Designing a nanobody against a Peptoniphilus acetyltransferase

The surface covered by this nanobody is a stretch of β-sheet and its neighbouring loops and helix, where methionine, valine and histidine side chains lie among charged residues. It belongs to the [ribosomal protein bS18]-alanine N-acetyltransferase of Peptoniphilus.

Target sequence: MKKITRIANKKDVDAIYEIEVENFEFPWSKNSIENAIVKDDLQDIIITEVDRKIVGYISYMIVFDEIHIANVAVKSEFRGQKISLDLFDFLTKMADEKKLKITLEVEEKNKIAFNLYRKYNFKILGKRNDYYGIDRDAYIMWRE

Starting nanobody: EVQLVESGGGLVQAGGSLRLSCVASGITVSTMIGAWYRQPPGNERDWVATIYDDYKYYADSVKGRFTVSRDNAKNTLYLQMNSLEPEDTATYYCWDFRRQIWGQGTLVTVSS

The two are predicted to dock like this:
């Protein structure tokens, strides 16, 4: 079994889209994913492959000295195989090398994601009430 | 509820200028990572410009001609387009990164 974590390229668009549709009620379109990879100078996507199959990704934007995470997703059949750790190891290494901060929003009730982010030294710096809907608050977390 | 509403499009002669507006509701533009995209007829959407705080970023094709800005009091983003070329003809969209929300678009037609 061979795992590779890398920056996405244009050939990865369809595979990323399949994971989007599986994980999100309002998935990005293929055109938006392609824009993030190829056309928008500020956006990019990190992916993890297992045996040449893309199984997870982080989409993000870099503005000033800050990485802003948009989406983090792992194929359902690969959950529990530490794919999110491979993604965050890559992202945080890149952030440290370039001296970038990282920020994200996470639903208050999503304890699994919250615990993952705390493992990578994210701290709560704010909260947005009803961000995901009524009584669905978001923590704003930052990593230095 | 978050909404973005673009306006200010129209017909303009090559070499002319136009200012687009994007009025936001449900989000505050002062903290927004906001962007402008454009979709030329029969083509895909292309990134034009991004504003975050006082930082502004532009696609190479519009550098020096377009300026993105905001007015916090009016909760509005702007795209000032100068030295317009026929190739700038497109539907222009305002976009919010955090919510992944698009406006409805405003058409700009640049005639030669």
């Amino acid at each position: 079994m061979k795992k590779i974590t890398r920056i996405a390229n244009k050939k990865d668009v369809d595979a990323i889209y399949e994971i989007e549709v599986e994980n999100f009620e309002f998935p990005w379109s293929k055109n938006s994913i392609e824009n993030a990879i190829v056309k928008d100078d500020l956006q990019d996507i990190i992916i993890t492959e297992v045996d040449r199959k893309i199984v997870g990704y982080i989409s993000y934007m870099i503005v000033f000295d800050e990485i802003h995470i948009a989406n983090v997703a792992v194929k359902s059949e690969f959950r529990g195989q530490k794919i999110s750790l491979d993604l965050f190891d890559f992202l945080t290494k890149m952030a440290d090398e370039k001296k970038l901060k990282i920020t994200l929003e996470v639903e208050e009730k999503n304890k699994i994601a919250f615990n993952l982010y705390r493992k990578y030294n994210f701290k709560i710096l704010g909260k947005r009430n009803d961000y995901y809907g009524i009584d669905r608050d978001a923590y704003i977390m930052w990593r230095e | 509820e978050v909404q973005l509403v673009e306006s200010g499009g129209g017909l303009v002669q090559a070499g002319g200028s136009l200012r687009l507006s994007c009025v936001a509701s449900g989000i505050t533009v002062s903290t927004m990572i906001g962007a402008w995209y454009r979709q030329p007829p029969g083509n895909e959407r292309d990134w034009v410009a991004t504003i975050y705080d006082d930082y502004k970023y532009y696609a190479d094709s519009v550098k020096g001609r377009f300026t993105v800005s905001r007015d916090n009091a009016k909760n509005t983003l702007y795209l000032q387009m100068n030295s317009l070329e026929p190739e700038d003809t497109a539907t222009y969209y305002c976009w919010d990164f955090r919510r992944q929300i698009w406006g409805q678009g405003t058409l700009v037609t640049v005639s030669s």

Every structure and outcome here is a computed prediction, untested by experiment. Residues are numbered sequentially along each chain, without an antibody numbering scheme. All edits are to the binder's three variable loops, CDR1 to CDR3. Each design is built from and compared with the current lead, initially the starting nanobody, and its edits carry forward only if it ranks better.

1. What does Tyr52→Arg + Tyr55→Glu do in CDR2? Prediction: the design ranks far worse. In the current lead, Tyr52 rests against target Val63, Glu66 and His68 and hydrogen-bonds to Glu66, while Tyr55 lies on target Phe64. With charges replacing both rings, the binder cannot be placed reliably, possibly because that packing is lost.

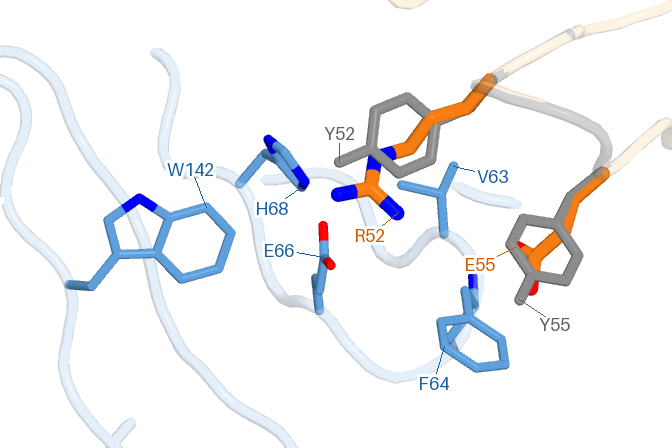
Tyr52→Arg + Tyr55→Glu overlaid on the earlier pose near target Val63, Phe64 and Glu66, with old side chains gray, new ones orange and target residues blue. These views use one predicted model apiece and draw its polar contacts as dashes; only those that persist from model to model count as bonds in the text.

2. How does Tyr52→Thr + Arg98→Gly fare? Prediction: it ranks worse. The short threonine in CDR2 only grazes target Val63. In CDR3, glycine gives up arginine's salt bridge to target Glu105, and its backbone bonds to target Trp28 instead of Tyr131. The binder shifts, and a new salt bridge from its Asp53 to target Arg128 apparently does not compensate.

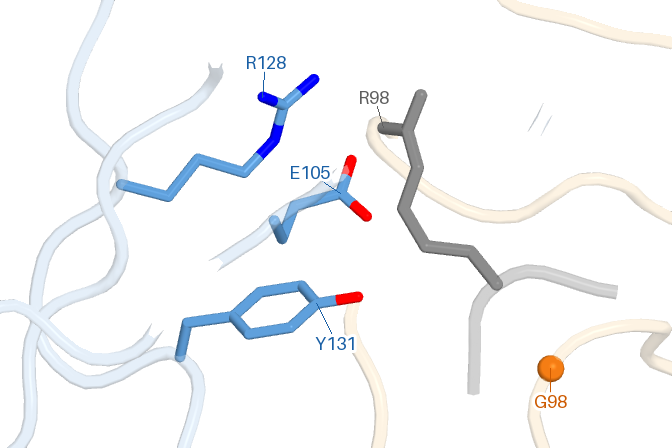
Arg98→Gly with target Glu105, Arg128 and Tyr131.

3. What follows from Tyr57→Arg + Phe97→Ile? Prediction: the effect is strongly negative. Tyr57 in CDR2 normally touches target Leu42 and Val63 and bonds to the Phe64 backbone, while Phe97 in CDR3 covers target Met61, His68 and Ala70. The edited binder has no dependable pose, and neither edit can be blamed alone.

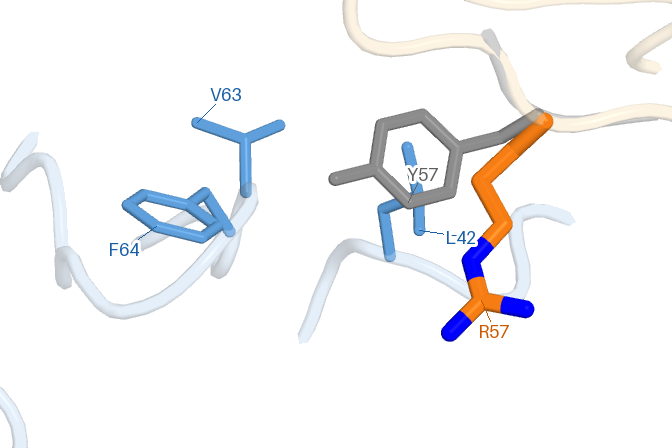
Tyr57→Arg overlaid on the earlier pose beside target Leu42, Val63 and Phe64.

4. Where does Thr50→Ile + Tyr52→Phe rank? Prediction: it ranks better and becomes the current lead. The binder shifts, and position 50 in CDR2 moves from target Leu42 to Val63. Phe52 lacks the hydroxyl that bonded to target Glu66, but keeps His68 and reaches Trp142. Both edits remove a hydroxyl, which plausibly suits these largely nonpolar or aromatic neighbours.

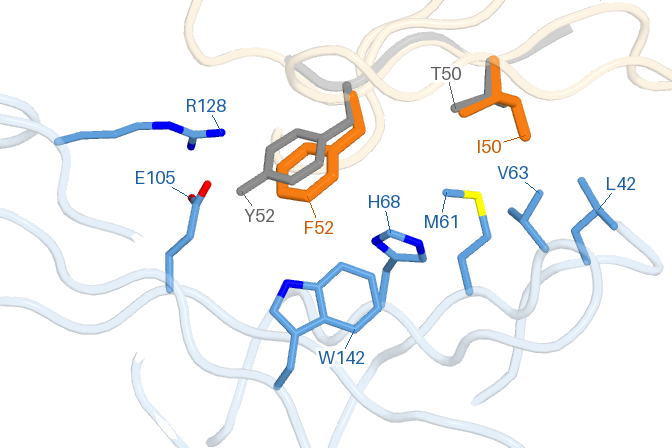
Thr50→Ile + Tyr52→Phe near target Val63, His68 and Trp142, with the old binder overlaid on the new pose.

5. What happens with Ile50→Trp + Tyr57→Lys? Prediction: this design ranks much worse. Trp50 meets target Leu42 and Met61 in place of Val63, and Lys57 leaves target Val63 and Phe64 for salt bridges with Asp40 and Asp41. As the binder moves, its framework residues Tyr37 and Trp47 lose contacts. The new charge pairs seem a poor trade for the previous fit.

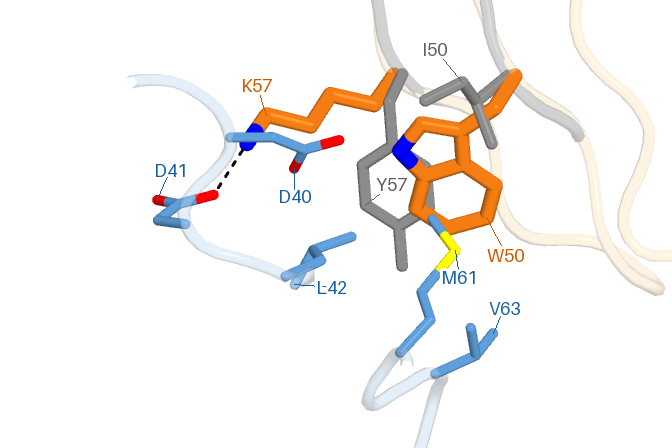
Ile50→Trp + Tyr57→Lys near target Asp40, Asp41, Leu42 and Met61, with the old binder overlaid on the new pose.

6. What is the effect of Ile33→Phe + Asp53→Glu? Prediction: it is positive, and both edits carry forward. In CDR1, Ile33 touches only target His68, whereas the larger phenylalanine also reaches Met61. Glu53 in CDR2 preserves the salt bridge to target Arg128. Fuller coverage of the sheet is a likely explanation, though the edits are not tested separately.

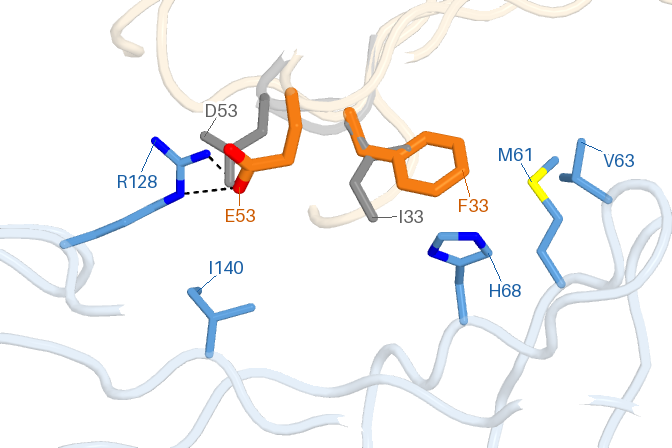
Ile33→Phe + Asp53→Glu with target Met61, His68 and Arg128.

7. How does Tyr57→Pro + Phe97→Ile compare? Prediction: it ranks far worse. In the current lead, Tyr57 contacts target Val63, Phe64 and Glu66, and Phe97 nestles among target Trp28, Tyr60, Met61, His68 and Ala70. No reliable pose emerges after the edits. Proline may distort CDR2, and branched isoleucine may fit poorly where a flat ring sits.

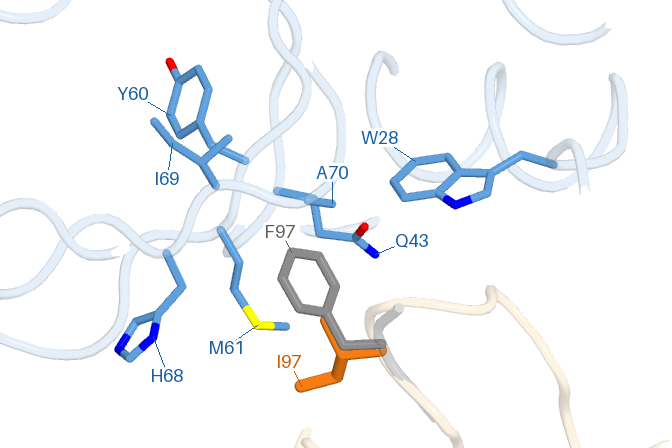
Phe97→Ile overlaid on the earlier pose among target Trp28, Met61, His68 and Ala70.

8. What comes of Thr31→Tyr + Trp95→Asn? Prediction: the design ranks worse. Tyr31 in CDR1 keeps threonine's contacts with target Arg128 and Tyr131 and adds a backbone hydrogen bond to Arg128. In CDR3, Trp95 lies against target Gln43 and Met61, but asparagine makes no lasting contact. Losing the broad ring probably outweighs the added bond.

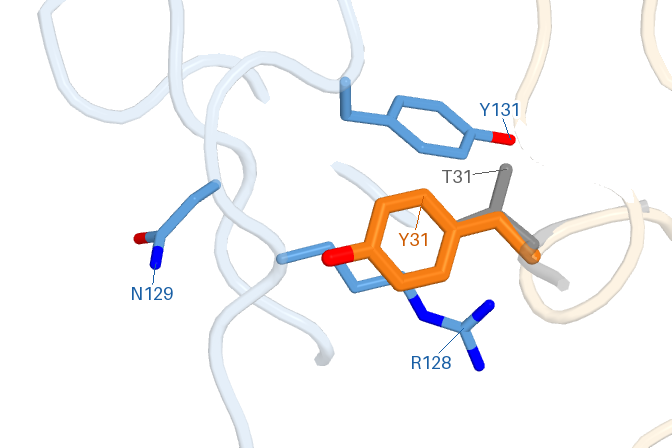
Thr31→Tyr with target Arg128, Asn129 and Tyr131.

9. What does Arg98→Asn + Gln100→Met do in CDR3? Prediction: it has a large negative effect. Arg98 pairs with target Glu105 and hydrogen-bonds to Tyr131, while Gln100 rests on target Trp28 and Ser32 and bonds to Gln43. Asparagine lacks the charge and methionine the amide, which may matter, but the new pose is too uncertain to interpret.

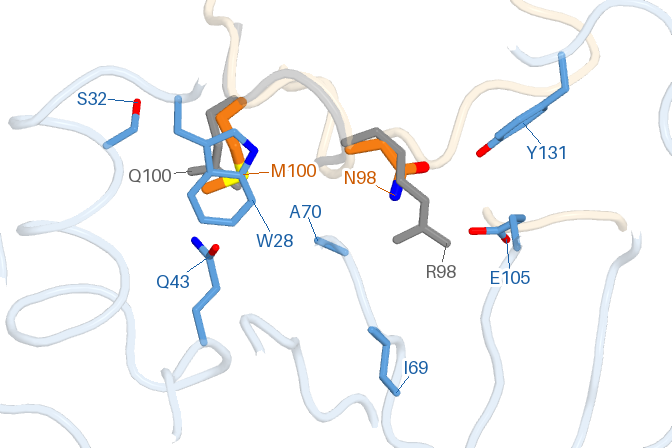
Arg98→Asn + Gln100→Met overlaid on the earlier pose near target Trp28, Gln43 and Glu105.

10. How does Ile50→Phe + Phe97→Met turn out? Prediction: it ranks far worse, with no trustworthy placement of the binder. Phenylalanine may be too bulky where Ile50 meets target Val63. Methionine is hydrophobic but flexible, and may not reproduce the fit of the Phe97 ring against target Met61, His68 and Ala70.

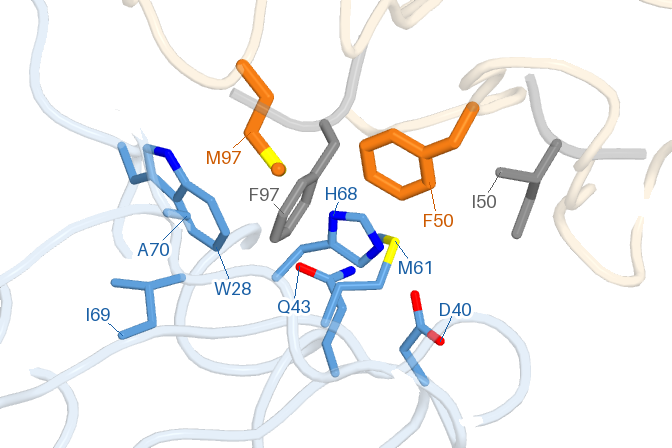
Ile50→Phe + Phe97→Met with target Met61, His68 and Ala70.

11. What about Ser30→Arg + Phe97→Asn? Prediction: the effect is strongly negative, and the binder's position is unresolved. Ser30 in CDR1 only brushes target Arg128, so an arginine there could bring like charges together. Asparagine at 97 also puts a small polar group in place of the ring covering target Met61 and His68. Either edit could contribute.

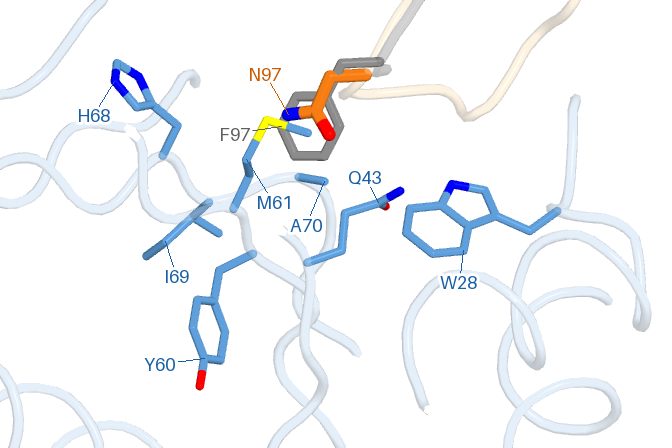
Phe97→Asn with target Tyr60, Met61, His68 and Ala70.

12. Where does Tyr55→Arg + Tyr57→Glu rank? Prediction: it ranks better and takes over as the current lead. Tyr55 has no stable contact by this stage, whereas arginine lies on target Phe64 and forms a salt bridge with Glu66. Glu57 retains the packing on target Val63 and Phe64, exchanging a hydrogen bond to Glu66 for one to the Phe64 backbone. The pair appears to match this edge of the site in both shape and polarity.

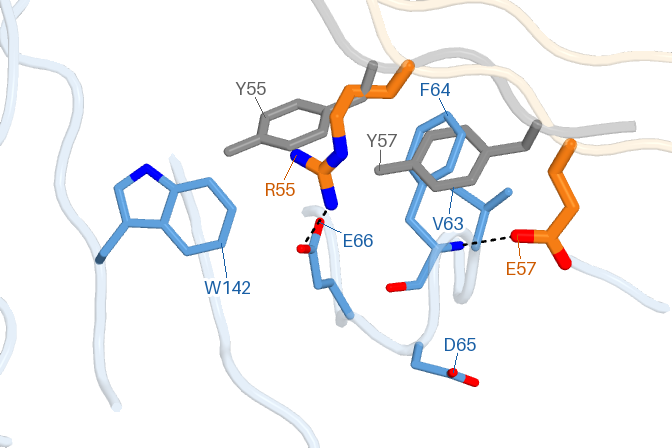
Tyr55→Arg + Tyr57→Glu with target Val63, Phe64 and Glu66.

13. What follows from Trp95→Pro + Phe97→Glu? Prediction: the design ranks much worse. Proline loses tryptophan's hold on target Gln43 and Met61. Glu97 still touches target Met61 and bonds to Gln43, but leaves Tyr60, His68 and Ala70 and sits near the negative Asp40. Lost packing and charge repulsion are both plausible causes.

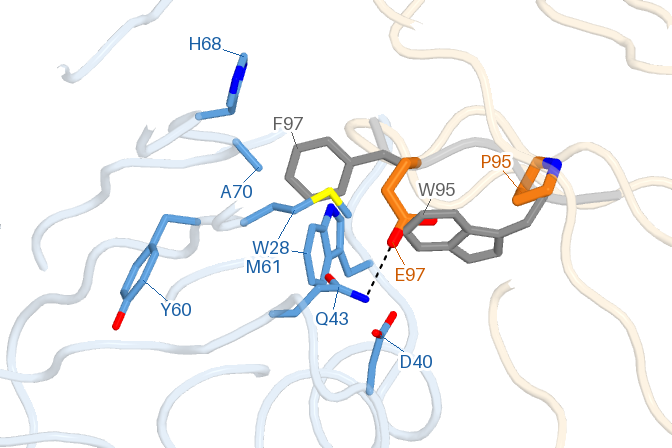
Trp95→Pro + Phe97→Glu with target Asp40, Gln43 and Met61.

14. How does Phe33→Tyr + Arg98→Tyr fare? Prediction: the effect is negative. Tyr33 gains a hydrogen bond to target His68 but loses Val63, and binder Phe52 comes away from that histidine. Tyr98 lies against target Ala70 and Glu105 without arginine's salt bridge or its bond to Tyr131. The new contacts seem worth less than those they replace.

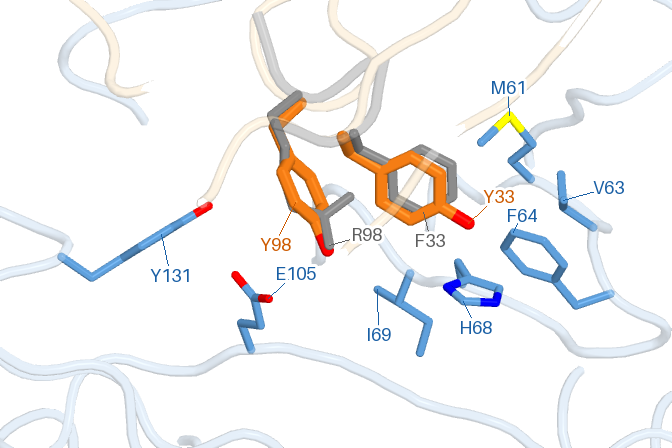
Phe33→Tyr + Arg98→Tyr with target Val63, His68, Glu105 and Tyr131.

15. What happens with Thr31→Asp + Phe97→Gln? Prediction: it ranks worse. Asp31 stays against target Arg128 and adds Tyr131. Gln97 bonds to the backbone of target His68, but of the ring's packing partners it keeps only Met61. This suggests that a hydrogen bond here cannot stand in for an aromatic surface.

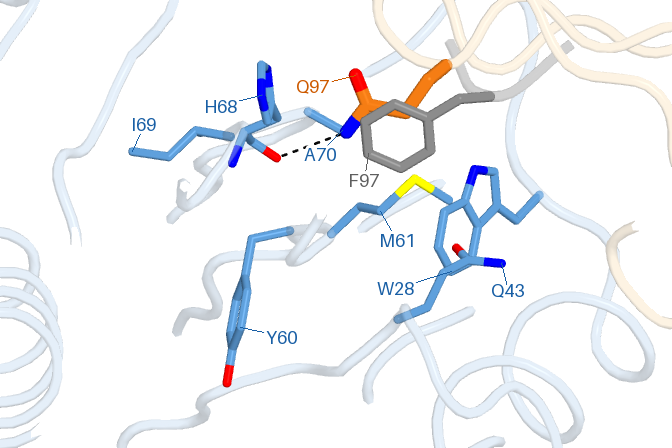
Phe97→Gln with target Met61, His68 and Ala70.

16. What is the effect of Ile50→Thr + Glu57→Tyr? Prediction: it is strongly negative. Both edits restore starting residues. Ile50 contacts target Leu42 and Val63, while threonine scarcely reaches Val63. Tyr57 bonds to target Glu66 instead of the Phe64 backbone, and binder Phe52 and Arg55 both lose target Phe64. The CDR2 residues appear to depend on one another for their fit.

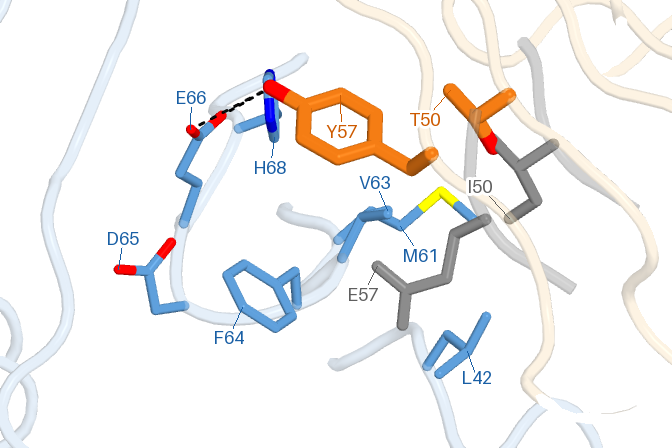
Ile50→Thr + Glu57→Tyr with target Leu42, Val63, Phe64 and Glu66.

17. How does Phe33→Tyr + Gln100→Leu compare? Prediction: it ranks far worse. Tyr33 again bonds to target His68 and loses Val63. Leu100 stays on target Trp28 and Ser32 and adds a backbone bond to Ser32, but cannot make glutamine's bond to Gln43. The drop exceeds that of design 14, which shares Tyr33, hinting that the amide at 100 matters.

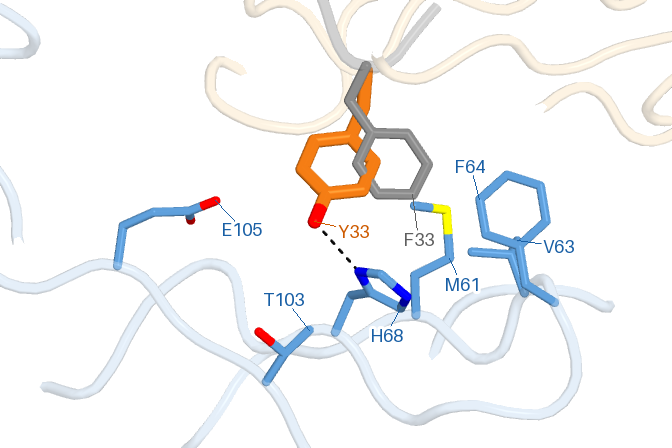
Phe33→Tyr with target Met61, Val63 and His68.

18. What comes of Phe52→Trp + Phe97→Tyr? Prediction: the design ranks better, and both edits are kept. Trp52 holds target Phe64 and His68 and extends to Trp142. Tyr97 still lies against target Gln43, Met61 and Ala70, and now hydrogen-bonds to the backbone of Met61 and His68. Keeping both rings while adding reach and polar anchoring may explain the shared gain.

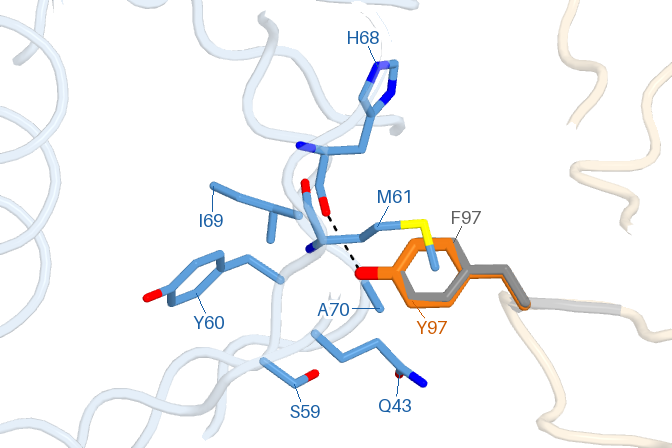
Phe97→Tyr with target Gln43, Met61, His68 and Ala70.

Design 18 is the best overall, ranking far better than the start, and its interface is predicted with confidence. It carries Ile33→Phe + Thr50→Ile + Tyr52→Trp + Asp53→Glu + Tyr55→Arg + Tyr57→Glu + Phe97→Tyr.

Final nanobody: EVQLVESGGGLVQAGGSLRLSCVASGITVSTMFGAWYRQPPGNERDWVAIIWEDRKEYADSVKGRFTVSRDNAKNTLYLQMNSLEPEDTATYYCWDYRRQIWGQGTLVTVSS

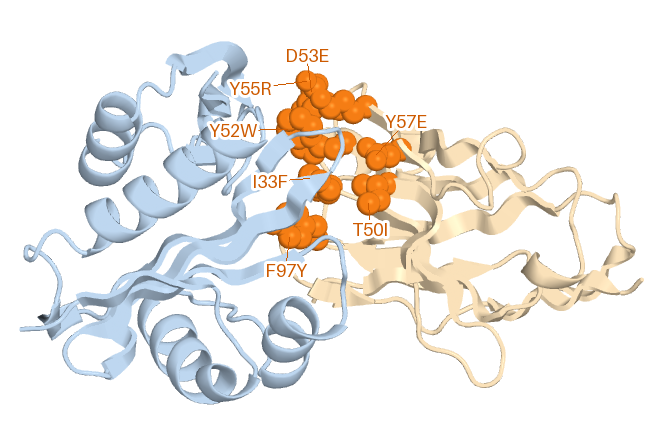
The whole final complex, with the target pale blue, the binder pale orange and side chains that differ from the start as orange spheres.

What does this target want from a binder? Because the edits come in pairs, preferences at single positions are inferences. At the centre, the predictions favor aromatic rings around target Met61 and His68: phenylalanine at binder position 33, tryptophan at 52 and 95, and tyrosine or phenylalanine at 97, where tyrosine also bonds to the target backbone. Beside them, a medium-sized nonpolar isoleucine at 50 suits target Val63.

Around the rim, the predictions favor matched polar partners: an acid at binder position 53 for target Arg128, arginine at 55 for target Glu66, glutamate at 57 for the backbone of target Phe64, and glutamine at 100 for target Gln43. They also favor keeping binder Arg98, although its final contacts, reduced to a backbone bond with target Trp28, do not explain why. They disfavor nonaromatic residues at 52, 95 or 97, tyrosine at 33, threonine or a bulky ring at 50, and proline or a positive charge at 57. An added hydrogen bond or salt bridge tends to accompany a better ranking when the surrounding packing survives.